# Side-chain changes in a nanobody against a YhcH/YjgK/YiaL family protein

The target, a YhcH/YjgK/YiaL family protein from Bacteroidota: MILDSLRGFERYLNLHSKFEKVFSYIIKHNLHEMEPGEYPVVGKDIYFTIWEGEGKGIEIPKLEVHDTYIDIHILLEGSETIGIRDRSRCDGENISYDPEKDIAFLEEMPENFVSLAPDNLAVIFPHDAHAPLIGEGKIKKAVFKVKM

The starting nanobody (VHH): EVQLVESGGGLVQAGGSLRLFCAASGFTFSEYVMAWLRQAPGKRREWVAYIKQDESTDYADSVRDRFTISRDNAKNTVSLQMNSLKPEDTAIYFCAAIETERNSEGRLFVLGAHWGQGTQVTVSS

Backbone model:
Amino acid sequence: MILDSLRGFERYLNLHSKFEKVFSYIIKHNLHEMEPGEYPVVGKDIYFTIWEGEGKGIEIPKLEVHDTYIDIHILLEGSETIGIRDRSRCDGENISYDPEKDIAFLEEMPENFVSLAPDNLAVIFPHDAHAPLIGEGKIKKAVFKVKM
Amino acid sequence: EVQLVESGGGLVQAGGSLRLFCAASGFTFSEYVMAWLRQAPGKRREWVAYIKQDESTDYADSVRDRFTISRDNAKNTVSLQMNSLKPEDTAIYFCAAIETERNSEGRLFVLGAHWGQGTQVTVSS
Repeated sequence: MILDSLRGFERYLNLHSKFEKVFSYIIKHNLHEMEPGEYPVVGKDIYFTIWEGEGKGIEIPKLEVHDTYIDIHILLEGSETIGIRDRSRCDGENISYDPEKDIAFLEEMPENFVSLAPDNLAVIFPHDAHAPLIGEGKIKKAVFKVKM
Repeated sequence: EVQLVESGGGLVQAGGSLRLFCAASGFTFSEYVMAWLRQAPGKRREWVAYIKQDESTDYADSVRDRFTISRDNAKNTVSLQMNSLKPEDTAIYFCAAIETERNSEGRLFVLGAHWGQGTQVTVSS
């Protein structure tokens, strides 16, 4: 997992061949002004969702994992806490993976919590089990999906 | 080492009562929000009740007026009194300790959380 500022994403462009396109998109567009919805960047290889809603307060959701896509969570407005646990410390034998949504939910509890302020990002790899949307108040965020 | 140990679970008939206990150690108990969560087979984990540092409480609508959460900061314990139990209350019940902070704008942040191993509650009709 990577936790950094939006500007700091440039430091990680060599970690994945598609990250440069994500960064180029982010600097060319004003994500803060975009309406909720799903947006393509490069076909199904890179796309993102703008999401707006209420945080879950202290009600921590189930850990989720992705097999096919890397997540890049970018907080645009409000505050969000994300619970995390390394997938190697989760029971993988009882996973109901949905290949169409690229998601499975895990029963283990988060081990650590990280907080995002506006213009912070979190890069969530397939080995990072995560529980998003923790905290009070309105949240506006972008979630980039970058195919492995 | 943070530890949360639940007890008091068991089998009970519908309409009955049960009291759950959670013993806490390894942190400054009075500084944490204490909570009970539950998970029934095949269902999402749900919040049941919590009790804040100032002892104010909140409850899920499905248990309001039937369940009472309380804390004893001198003994480092939190309890859940469950009355008028229904079969749909059947679940594993988890104690949680949640570290919170409010920023300068008054927004709540979760800094950390710990969970116990859970205790089974089974309500038969």

The site combines target loop residues, notably I58, I60, M109, I134 and E136, with strand residues such as F113. The binder's CDR3 lies across I58, F113 and E136, while its framework meets E59, I60, E107 and M109. Numbering is sequential along each chain and follows no antibody scheme.

All structures and outcomes here are computed; none is measured. Each variant is built on the incumbent, the best design so far.

## Y32F+G112K

Binder Y32 in CDR1 has no consistent target contact, and G112 in CDR3 grazes target F113. Predicted binding deteriorates after Y32F+G112K, and the variant has no reliable pose. Lysine may fit poorly in glycine's place, but the two effects cannot be separated.

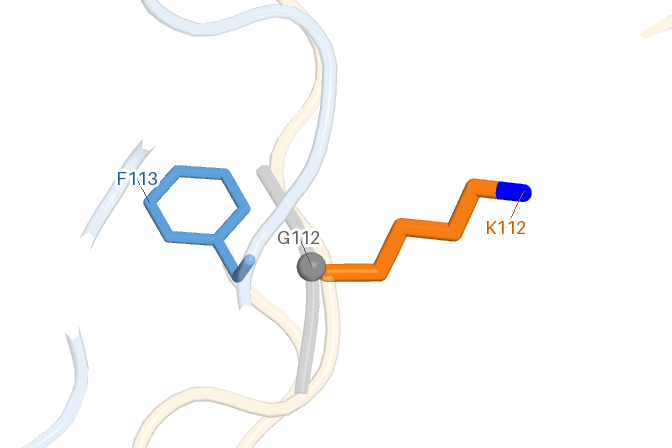
G112K beside target F113, with the old side chain gray, the new one orange and target residues blue. Dashes in these pictures mark polar contacts in a single prediction; a bond that most other predictions lack is treated as absent in the text.

## L108T

L108 in CDR3 rests against target E136. In the model, L108T seems unfavorable to binding. No convincing complex emerges; the shorter, β-branched threonine probably cannot cover the glutamate's aliphatic stem as leucine does.

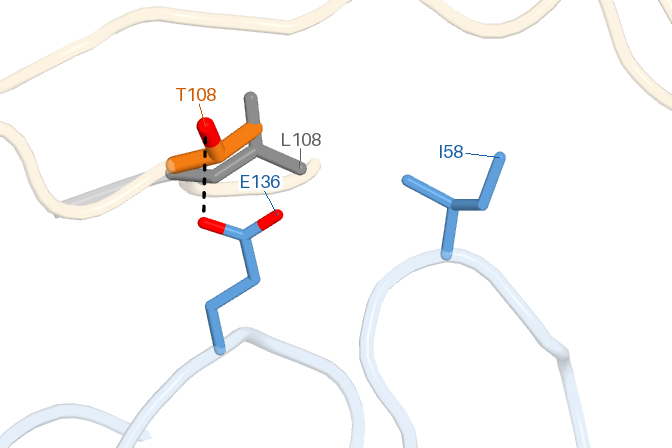
L108T with target I58 and E136.

## R102T

R102 in CDR3 forms a salt bridge with target E136. Predicted binding after R102T is about the same, so the incumbent stays. Threonine makes no lasting contact, but binder L108 gains packing against target I58 and a backbone-to-backbone hydrogen bond with E136, which may offset the lost bridge.

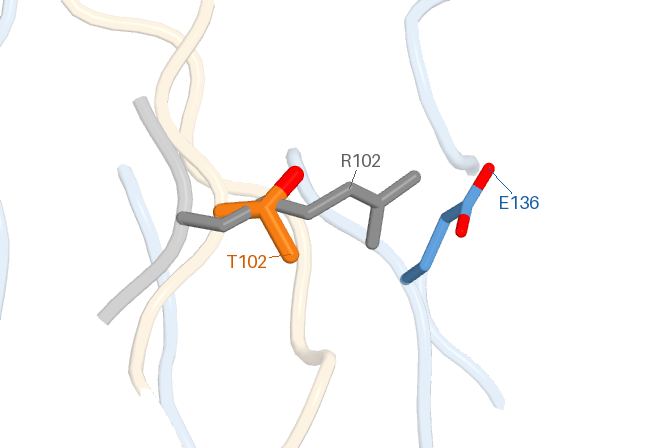
R102T with target E136.

## L111D

L111 in CDR3 just brushes target F113. The upshot of L111D is poorer predicted binding. The nanobody can no longer be placed with confidence, perhaps because a carboxylate is costly to desolvate near an aromatic surface.

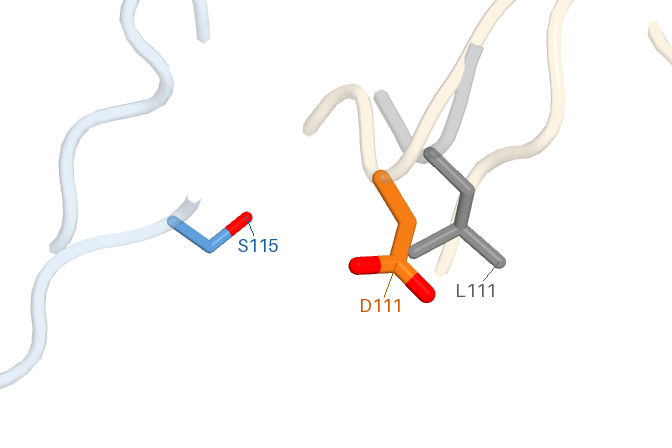
L111D with target S115.

## R102K

This mutation shortens the CDR3 side chain that pairs with target E136 while keeping its charge. The computed verdict on R102K is that it matters little, and it is set aside. Lysine holds no steady contact, while binder L108 again gains the main-chain hydrogen bond to E136. Arginine's salt bridge therefore looks dispensable.

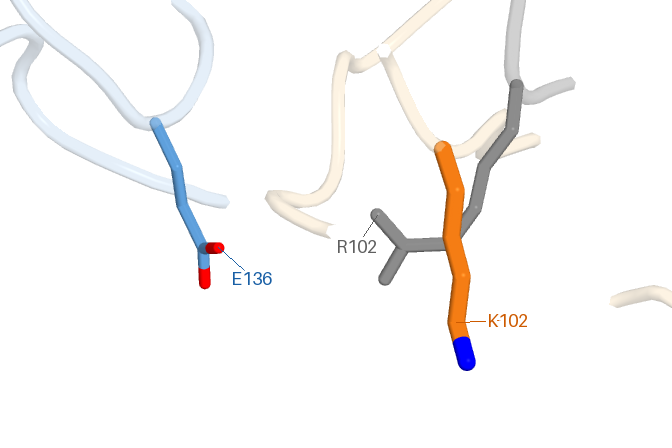
R102K with target E136.

## V110A

V110 in CDR3 nestles among target I58, F113 and I134. Modelled binding deteriorates sharply after V110A, leaving no dependable pose. Removing two methyl groups probably opens a cavity in this hydrophobic cluster.

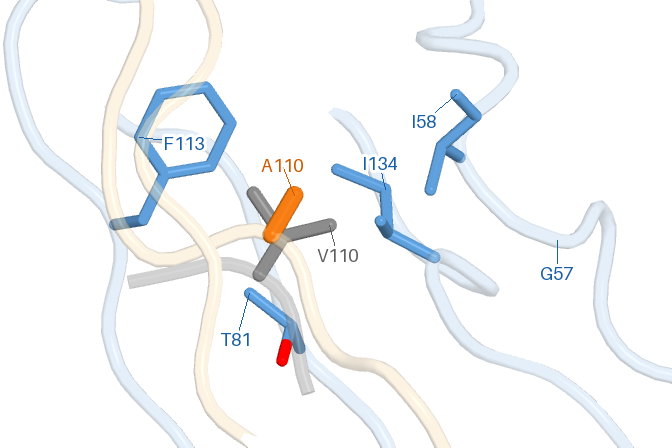
V110A amid target G57, I58, T81, F113 and I134.

## A113P

Binder A113, in CDR3, lies against target F113. In the prediction, A113P appears highly unfavorable to binding. The pose becomes uncertain; proline removes an amide hydrogen and restricts the backbone, which may distort this end of the loop.

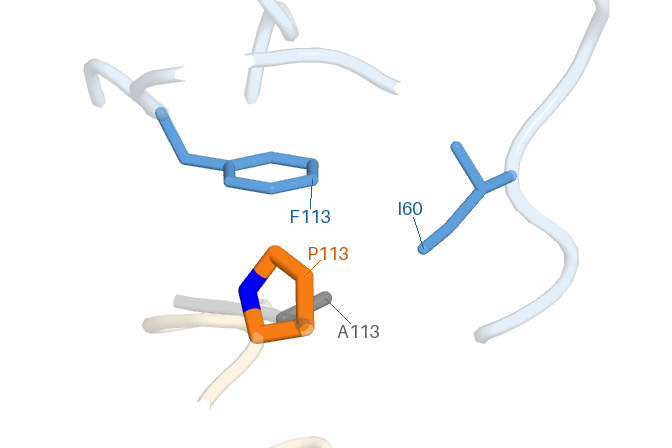
A113P with target I60 and F113.

## D58K

Binder D58 in CDR2 has no persistent partner on the target. Predicted binding after D58K is stronger, and this variant becomes the incumbent. K58 lightly touches target E59, and binder R107 gains a hydrogen bond to the backbone of target K138. Replacing a negative charge with a positive one near a glutamate plausibly turns repulsion into attraction.

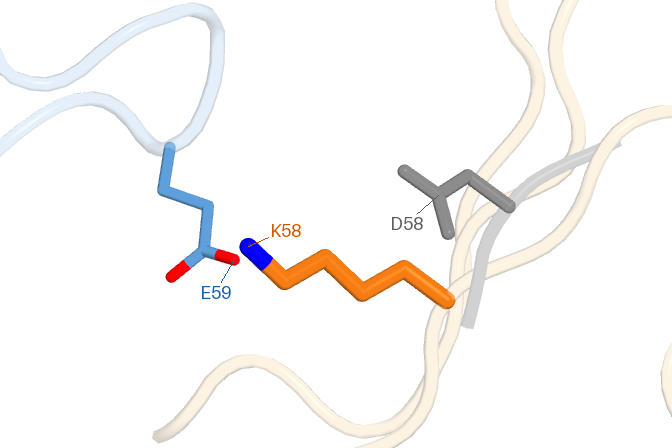
D58K with target E59.

## R102K+R107N

In the incumbent's CDR3, R102 pairs with target E136 and R107 bonds to the backbone of target K138. The net result of R102K+R107N is improved predicted binding, and both mutations are carried forward. K102 has no stable contact, while N107 settles against target E136 and G137. Since R102K alone is neutral in the starting design, the compact asparagine is the likelier contributor, though this pair does not isolate it.

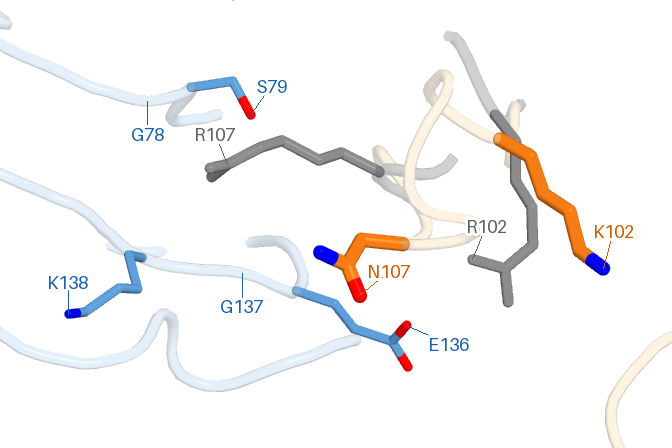
R102K+R107N with target S79, E136, G137 and K138.

## I98P+L111I

In CDR3, I98 now only skims target I58, as L111 does target F113. The computed verdict on I98P+L111I is strongly detrimental, with no trustworthy pose. Proline could disrupt the base of the loop, or isoleucine's branching could crowd its neighbors; neither is tested alone.

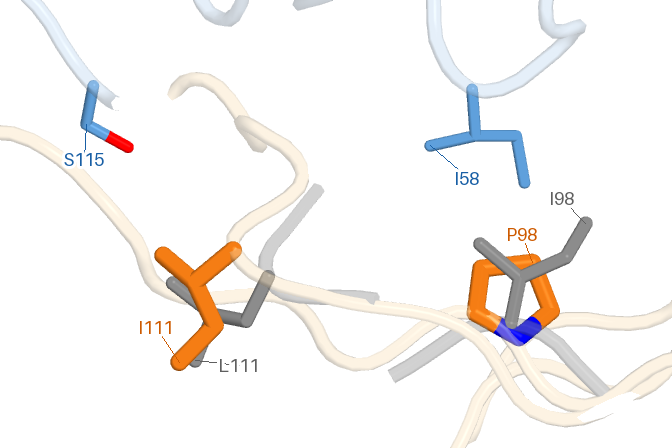
I98P+L111I with target I58 and S115.

## K52H+G112Y

K52 in CDR2 makes a salt bridge with target E136, and G112 in CDR3 sits at the edge of target F113. Predicted binding falls steeply after K52H+G112Y, and the complex is poorly defined. A mostly neutral histidine would likely give up the bridge, and tyrosine may be too bulky. Either or both could be responsible.

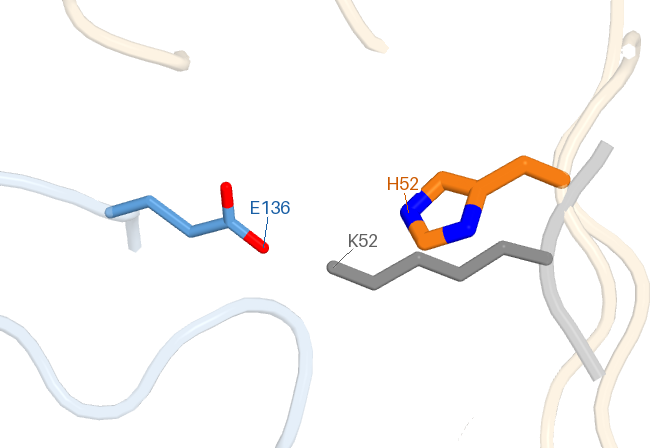
K52H with target E136.

## N107Q+L108H

In CDR3, N107 lies against target E136 and G137, while L108 contacts target I58 and E136 and hydrogen-bonds to E136 through its backbone. N107Q+L108H seems inconsequential for predicted binding, and the incumbent stands.

Q107 retains the E136 contact, and H108 keeps all of leucine's. Binder K52 and I98 gain packing against target I58 as V110 loses it, and binder W115 reaches target F113. Together with L108T, this suggests that position 108 needs reach and a suitable backbone shape more than leucine itself.

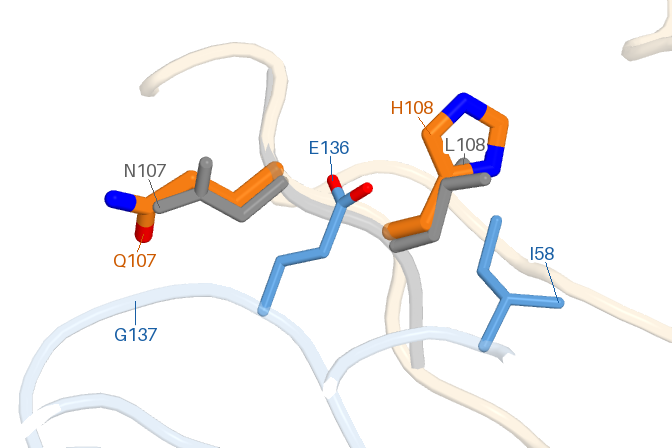
N107Q+L108H with target I58, E136 and G137.

## G112M

Here G112, in marginal contact with target F113, is the only CDR3 residue changed. Binding after G112M is predicted to be weaker. Methionine does pack against F113, but binder F109 loses its contact with target S79. A large side chain may shift the loop, which would also fit the lysine and tyrosine variants.

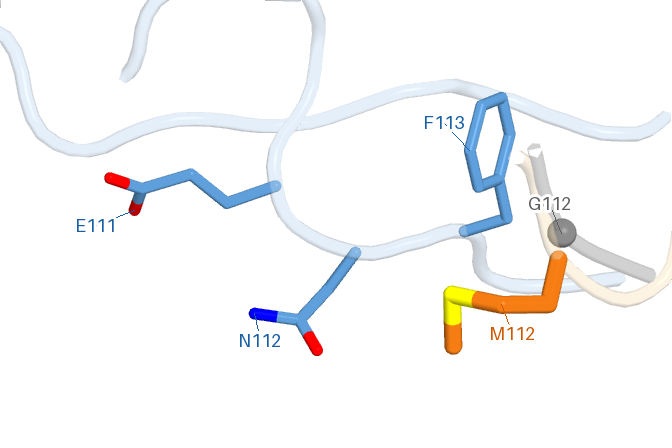
G112M with target E111, N112 and F113.

## G106P

G106 in CDR3 makes glancing contact with target E136. G106P comes out with much poorer predicted binding and no credible pose. Glycine may allow a turn here that proline's ring forbids.

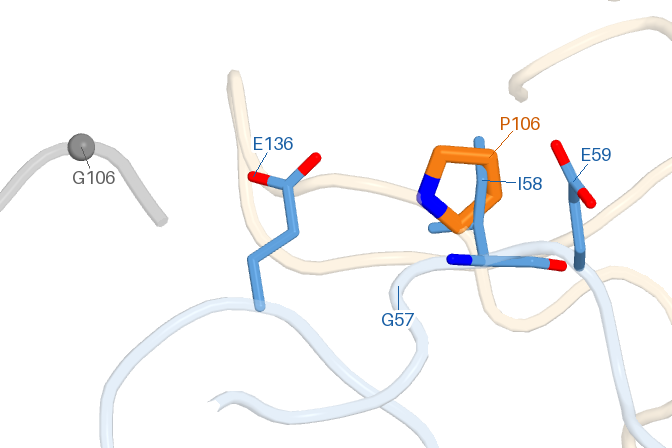
G106P laid onto the incumbent's pose, with target G57, I58, E59 and E136.

## F109I

F109 in CDR3 leans on target S79. The model judges F109I beneficial, making it the incumbent. Isoleucine only brushes target S79, T81 and S115, so the contacts do not readily explain the gain. A smaller side chain may let the neighboring backbone seat better.

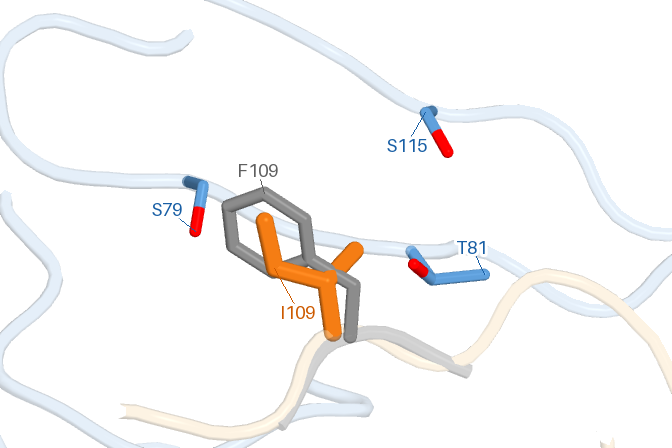
F109I with target S79, T81 and S115.

## N107R

N107 in CDR3 rests on target E136, and this mutation restores the starting arginine. Predicted binding deteriorates after N107R, so asparagine stays. Arginine touches both E136 and G137, so lost packing is no explanation; its length and flexibility may be the cost. This single change supports a contribution from asparagine in R102K+R107N.

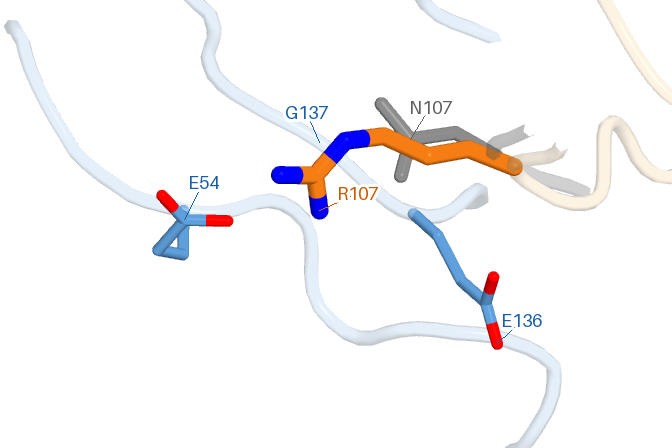
N107R with target E54, E136 and G137.

## What this target wants from a binder

The best design of the series carries D58K+R102K+R107N+F109I: EVQLVESGGGLVQAGGSLRLFCAASGFTFSEYVMAWLRQAPGKRREWVAYIKQDESTKYADSVRDRFTISRDNAKNTVSLQMNSLKPEDTAIYFCAAIETEKNSEGNLIVLGAHWGQGTQVTVSS

It ranks far above the start in the predictions, although its modelled interface is only moderately certain.

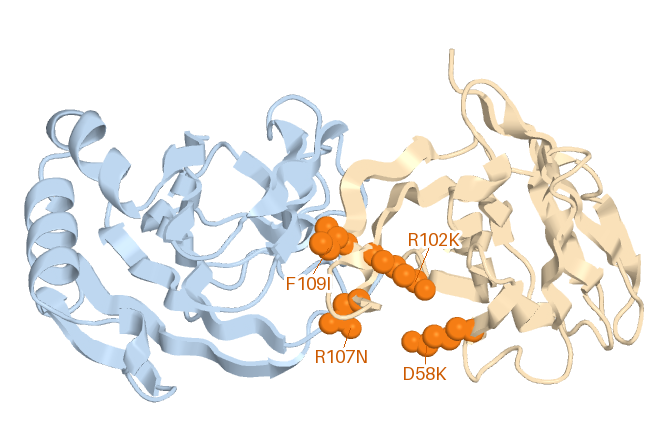
The whole final complex, with the target pale blue, the binder pale orange and side chains that differ from the start as orange spheres.

The predictions favor a hydrophobic center, with binder V110 against target I58, T81 and I134, and a small A113 against target F113. Around it, binder V33 and Y50 cover target I58, while framework R45, W47 and W115 engage the patch containing target I60 and M109. These surrounding positions are not varied, so their preferences are unknown.

The target's acidic residues appear to suit lysine: in the final model, binder K58 forms a salt bridge with E59, and K52 with E136. E136 also meets the backbone of binder position 108, where leucine serves and histidine is tolerated alongside Q107. Elsewhere in CDR3, the predictions prefer asparagine to arginine at 107 and isoleucine to phenylalanine at 109, while 102 accepts arginine, lysine or threonine.

They disfavor shrinking binder V110, threonine at 108, aspartate at 111, bulk at G112, and proline at 106 or 113, and possibly at 98.